# Shaping an antibody interface against a ricin B lectin domain

The target was a ricin B lectin domain-containing protein from Pseudomonadota, and the sequence used may represent a single domain of it. The modelled binding site consisted mostly of loops rich in glycine, serine and asparagine, together with a short stretch of strand.

Target sequence: MARVFNITMGTGFALSINPKSQDIGGQLILNVLDPGSPLQQWQWLFMPGVQASFLYNPARNLCAAPKSVSQGAHIVLNPMSLEPHSANTFQVLGNVNAAVRPPADTNLNLNAFGNSWAAGTAVGLWSWSGGKANEVWTSTSA

The binder was an antibody Fv, made of heavy and light variable domains.

Starting design: VH: QVQLVQSGAEVKKPGASVKVSCKAFGYTFTTFFMHWVRQAPGQGLEWVGWIWPGEGATRYAQKFQGRVTMTRDTSISTAYMELSRLRSDDTAVYYCARNFKEDDGDFESWGQGTMVTVSS VL: DIQMTQSPSSVSASVGDRVTIACQASQYILSSLNWYQQRPGKAPQLLIYKASSLGSGVPSRFSGSGSGTDFTLTINSLQPEDFATYYCQQDYKGPFTFGGGTKLEIK

In silico complex, binder last:
């Protein structure tokens, strides 16, 4: 049974597909947690050979990926089968208040930009700041 | 090095608007957040909001929502804060401040401040 | 919002003294606590970030400590230029909030 998760920040927000941009290249956002929303339901699909996972959305059959592996790059929707895998996967070492890091540069991690706690906040890559509330994520069974 | 230079002091009547500018030097303007922080006379510091100049995205403190608009002109590396429907309790020095590159909330660089006085 | 409480609100001290200033957060903020120095008529300047890291060009007589909810700024061997107002500020969770300030005055 493949488990479906919400990827939460704090107790009231989750990583979401932007309702206004649900196709390839659509930028991901922080949204108010809605556990039943297909836009907030993700699966960690592990790739043994590269010690990383796709963050997969089954409703759209797309994965989350950084637009580029650089500071300030947005997370966008990409096809799961694109090469290279290192540009389309993440490393996650825990499921509670964990950093979500691109394998190609583990000095970067998933970040709600500007430490803004509002629906529509951009989610992308930023340097680690010690585990501030906007850069740690919990995989919560949806 | 990094320098933030703000527009000059303003005197306004209640109900008017004010637009304060902050010109940035010595760094890539589009890659850092620009914050606005105000300080009423004899009072502490109060965060107003931020703009991310690369994309123009903004976030405002709740008490300013609906009255503040932050914009920028990337061709001249300048951020702006406009506050409308001014009240006497908006009298303050308004600072722009830039976050440190590794963090998004520690204000390493500050403008010199712009005094905005609201009086009838 | 996270409330930041500073104490004392003011302190009088002499050149050469050691001074401590406390800051308390209303909830756990890890070590995401910054200190600013503001001299009269000037903009604030970053003094300490991440609770204990010195800002650029800050003299070693300044130090910060603490984590969680309780933080301290210490100034060893006060100099004349240290008479200013000091603010703590959390950047753990937006909106970013400041303490009420501590005014350090010459005795």

Residues are numbered sequentially along each chain, without an antibody numbering scheme, and binder residues are labelled heavy or light. Every structure and every effect on binding described here was predicted by computer, and none was measured. Each variant was built from the working design, the best one up to that point, and compared with it.

## The central patch and its neighbouring loops

The swap heavy F33E, in CDR-H1, ranked far lower than the starting design. The phenylalanine had rested against target F113, G114 and W126, a largely aromatic patch. With glutamate there, the complex could not be modelled reliably. A charged group was probably a poor substitute for a ring on this nonpolar surface, and heavy F33 was kept.

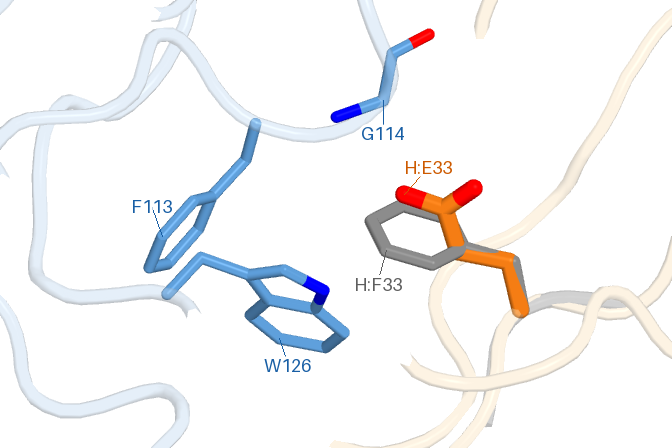
Heavy F33E is laid onto the earlier pose beside target F113, G114 and W126, with the old side chain gray, the new one orange and the target residues blue. Throughout, dashed lines are the polar contacts of just the one model drawn; some don't hold up in repeat predictions, and the text doesn't count them.

Combining heavy D104K in CDR-H3 with light G94S in CDR-L3 gave a variant that greatly underperformed in silico and was dropped. The aspartate had touched target G114 and hydrogen-bonded to target N134 and the N115 backbone, while the glycine's backbone had bonded to target N115. No dependable pose emerged for the variant. Reversing a charge or crowding a glycine position could each have upset this polar network.

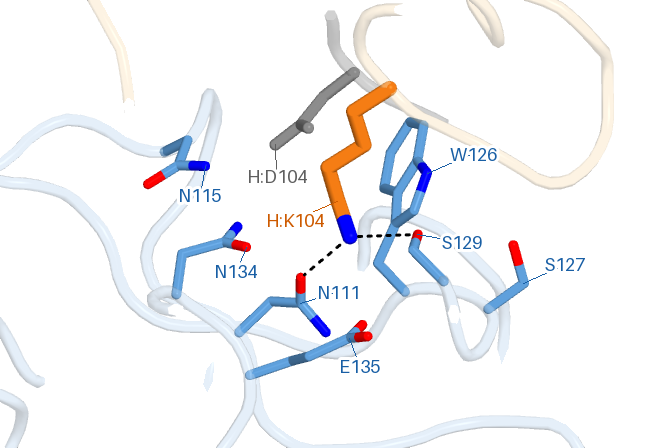
Heavy D104K is shown among target residues including N115, W126 and N134.

Light S32F, in CDR-L1, ranked higher and entered the working design. Serine had contacted only target K132, whereas phenylalanine lay along target S129, G130, G131 and K132. Glycines leave a loop's backbone exposed, which may explain why a flat ring suited it. The heavy chain adjusted too: the backbone of its E102 exchanged a hydrogen bond to target S129 for one to W126, its F33 lost contact with target F113, and its K101 lost a backbone bond to target Q71.

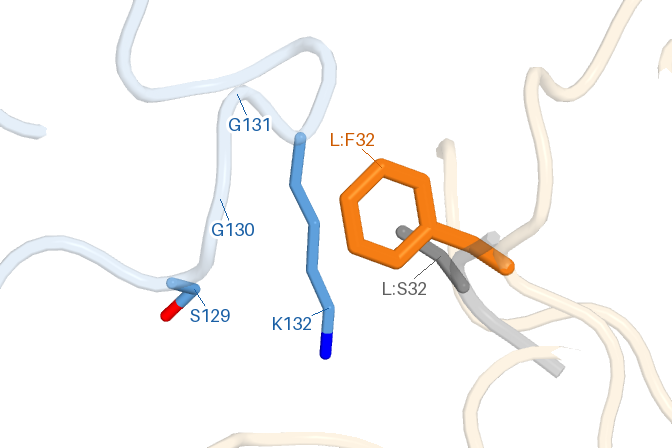
Light S32F is shown beside target S129, G130, G131 and K132.

## CDR-H2 and the surrounding contacts

A variant carrying heavy W52V in CDR-H2 and heavy D103Q in CDR-H3 ranked lower and was set aside. Tryptophan had covered target G72, F113 and W126, but valine made no lasting contact. Glutamine gave up the aspartate's hydrogen bond to target S129, bonded instead to target N111 and the G114 backbone, and leaned on W126. The lost aromatic surface may have outweighed these additions, although this variant did not separate the two swaps.

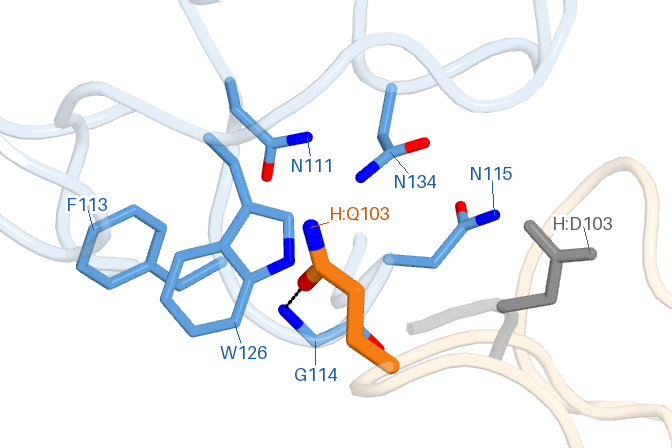
Heavy D103Q is shown near target N111, G114 and W126, with the old binder laid onto the new pose.

Heavy R59A, in CDR-H2, outperformed the working design in silico and was carried forward. Arginine had pressed against target S116 and hydrogen-bonded to it, while alanine only grazed it. Heavy F33 regained target F113, and heavy D103 lost its bond to target S129. Perhaps the long, charged side chain had cost more to accommodate than its hydrogen bond returned.

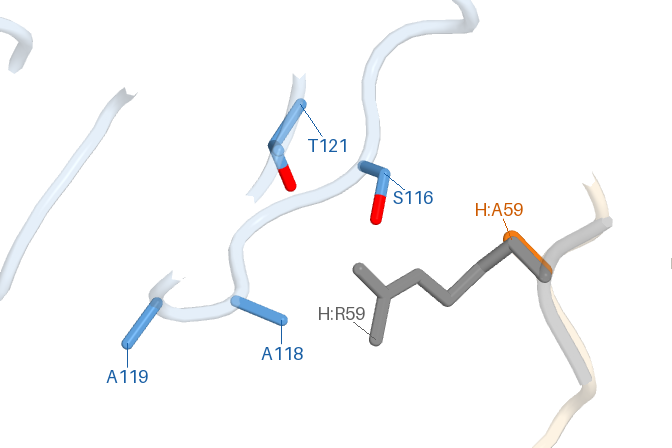
Heavy R59A is shown with target S116, A118, A119 and T121.

Together, heavy F33Y in CDR-H1 and light Y92I in CDR-L3 ranked far lower, so neither was kept. Heavy F33 had occupied the aromatic patch. Light Y92 had lain against target K132 and A133, with its backbone bonded to target N115 and A133. The variant had no trustworthy pose. An added hydroxyl at the patch, a branched side chain in place of the light-chain ring, or both might have been responsible.

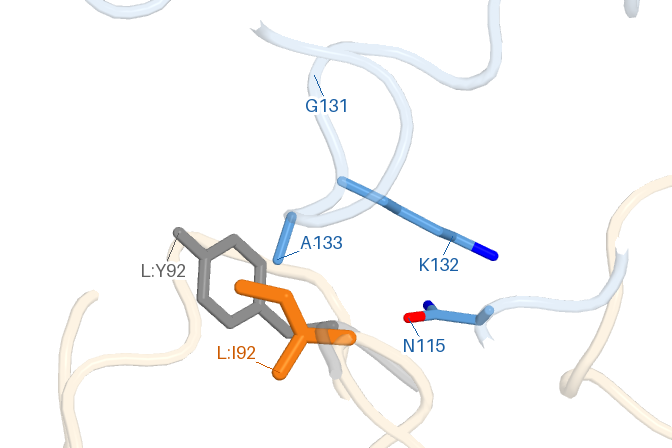
Light Y92I is laid onto the earlier pose near target N115, G131, K132 and A133.

The single CDR-H2 swap heavy W52S underperformed in silico and was discarded. Like valine before it, serine kept none of the tryptophan's contacts with target G72, F113 and W126. Heavy D104 also lost a salt bridge to target K132. Both replacements, one nonpolar and one polar, were probably too short to reach the target.

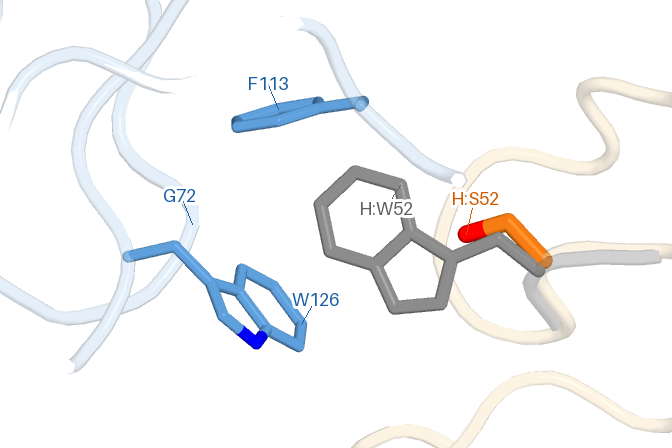
Heavy W52S is shown with target G72, F113 and W126.

Pairing heavy F33N with light Y92V produced a variant that ranked far lower, leaving the working design unchanged. The swaps removed the rings that had met the target's aromatic patch and its K132 and A133, and the binder could no longer be placed with confidence. Lost packing was a plausible cause, but neither position could be blamed alone.

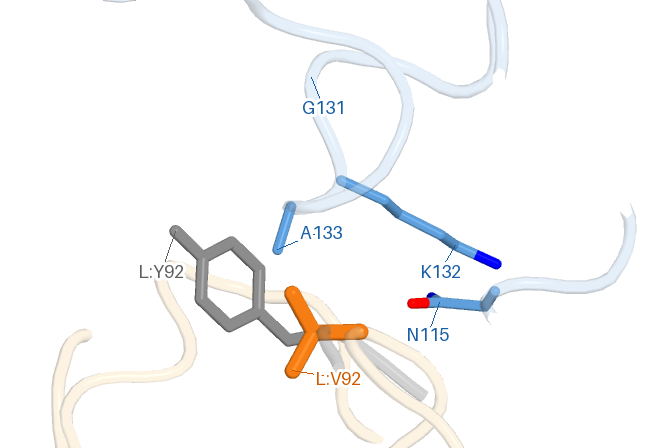
Light Y92V is overlaid on the earlier pose beside target N115, G131, K132 and A133.

## In and around CDR-H3

With heavy F32Y in CDR-H1 and heavy F100G in CDR-H3, the variant ranked higher and became the working design. Neither position touched the target consistently, before or after. Nearby, heavy E102 gained packing against target S127, the heavy D103 backbone bonded to target W126, and heavy D104 settled against target G114. Meanwhile, heavy W52 lost target G72 and F113, and heavy D104 lost a backbone bond to target K132. The benefit was presumably indirect, perhaps through a reshaped CDR-H3, and could not be assigned to either swap.

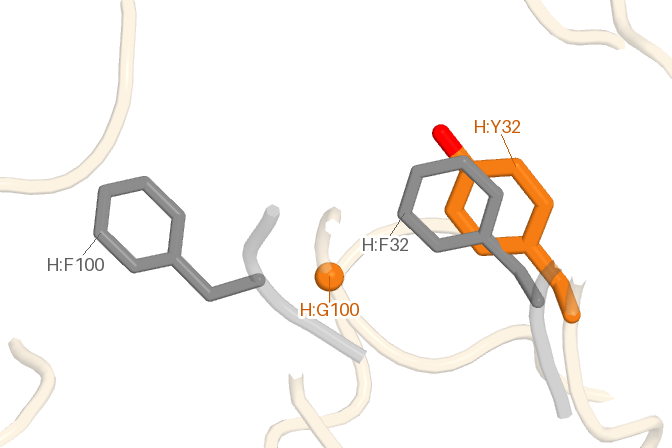
Heavy F32Y and heavy F100G are shown, with no target residue near enough to be drawn.

Heavy E102G in CDR-H3, made alongside light K93M in CDR-L3, underperformed in silico, and both were dropped. Glutamate had hydrogen-bonded to target S127 and rested against it, whereas glycine merely brushed target Q71, W126 and S127. Methionine preserved the lysine's contacts with target W117 and A133. Heavy W50 and W52 gained target F113, but heavy D103 traded its bond to target W126 for one to N111, and heavy D104 lost target G114 and N134. These shifts suggested a disturbed CDR-H3, without excluding a cost from the methionine.

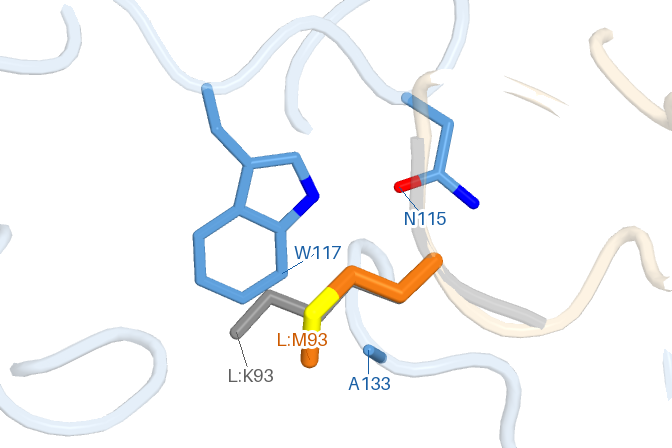
Light K93M is shown beside target N115, W117 and A133.

## The flanks of the site and the aromatic patch

The CDR-H2 swap heavy E55N ranked far lower and was not retained. Glutamate had sat against target H74 and hydrogen-bonded to it, while the shorter, neutral asparagine scarcely reached it. The size of the drop suggested that this histidine favored a partner with glutamate's length, its negative charge, or both.

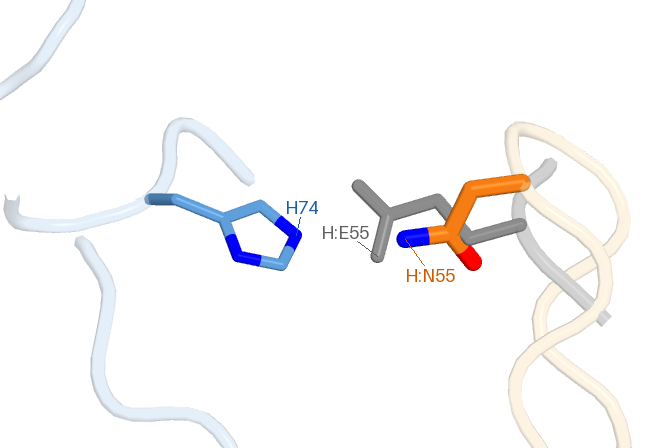
Heavy E55N is shown next to target H74.

In CDR-L1, light F32Q ranked lower, so phenylalanine stayed. Glutamine still contacted target K132 and bonded to the S129 backbone, but no longer covered target G130 and G131. Light K50 lost its own bond to that backbone, and light D91 lost its salt bridge to target K132. New bonds from heavy E102 and D103 to target S129, and a contact between light L30 and target G131, evidently did not compensate. As the comparison with serine had suggested, this loop seemed to prefer a broad ring to a polar side chain.

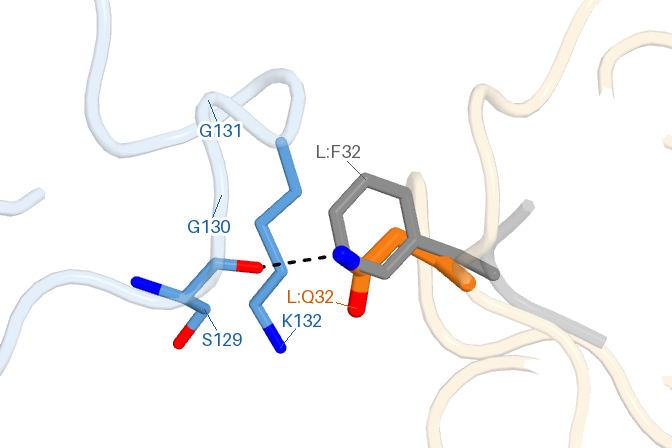
Light F32Q is shown with target S129, G130, G131 and K132.

Heavy F33L underperformed by a wide margin in silico and was rejected. Phenylalanine had fitted against target F113, G114 and W126, but leucine yielded no reliable model of the complex. Because leucine is also hydrophobic, this single swap implied that the patch needed the ring's size or flat shape as well as its nonpolar character.

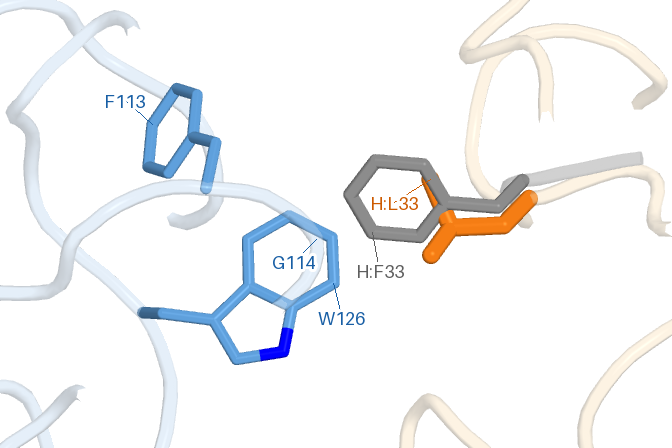
Heavy F33L is laid onto the earlier pose beside target F113, G114 and W126.

The combination of heavy F33P and heavy E55N ranked far lower and was not adopted. The original side chains had engaged the aromatic patch and target H74, respectively, and the variant's pose was too uncertain to interpret. Heavy E55N had already been very costly alone, so the proline's share remained unknown.

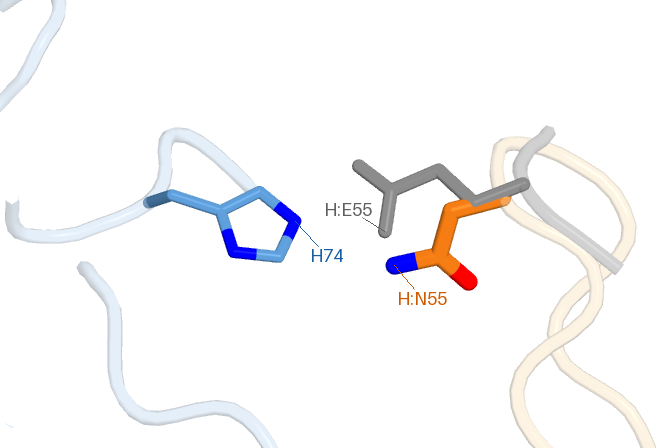
Heavy E55N is overlaid on the earlier pose next to target H74.

## The interface as a whole

The best design carried light S32F with heavy F32Y, R59A and F100G. It ranked far higher than the starting design, and its interface was predicted with confidence.

Final design: VH: QVQLVQSGAEVKKPGASVKVSCKAFGYTFTTYFMHWVRQAPGQGLEWVGWIWPGEGATAYAQKFQGRVTMTRDTSISTAYMELSRLRSDDTAVYYCARNGKEDDGDFESWGQGTMVTVSS VL: DIQMTQSPSSVSASVGDRVTIACQASQYILSFLNWYQQRPGKAPQLLIYKASSLGSGVPSRFSGSGSGTDFTLTINSLQPEDFATYYCQQDYKGPFTFGGGTKLEIK

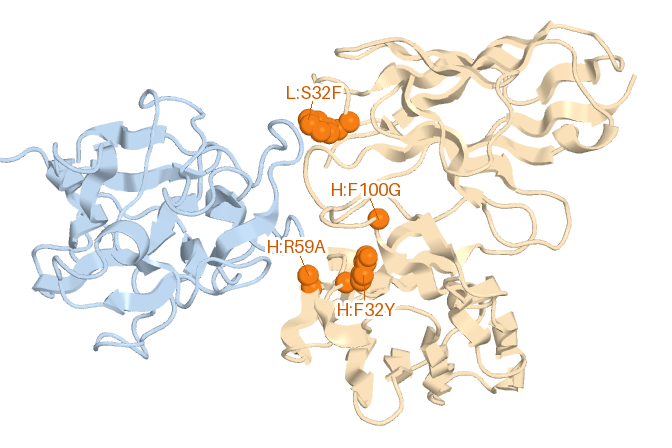
The whole final complex is shown with the target pale blue, the binder pale orange and the side chains that differ from the start as orange spheres.

The predictions favored phenylalanine at heavy 33 for the target's aromatic patch and glutamate at heavy 55 for target H74. They also preferred tryptophan at heavy 52 beside target W126 and phenylalanine at light 32 along the target's S129–K132 loop. Alanine was favored over arginine at heavy 59, and heavy Y32 and G100 were favored as a pair.

The modelled interface further relied on acidic side chains, with heavy E102 meeting target S127, and heavy D103, heavy D104 and light D91 surrounding target K132. Light Y92 added packing against target K132 and A133. Support for these residues was less direct, coming only from contacts or paired swaps. The predictions argued most clearly against replacing the ring at heavy 33, even with leucine, putting a shorter, neutral residue at heavy 55, shrinking heavy 52, or placing a smaller, polar side chain at light 32.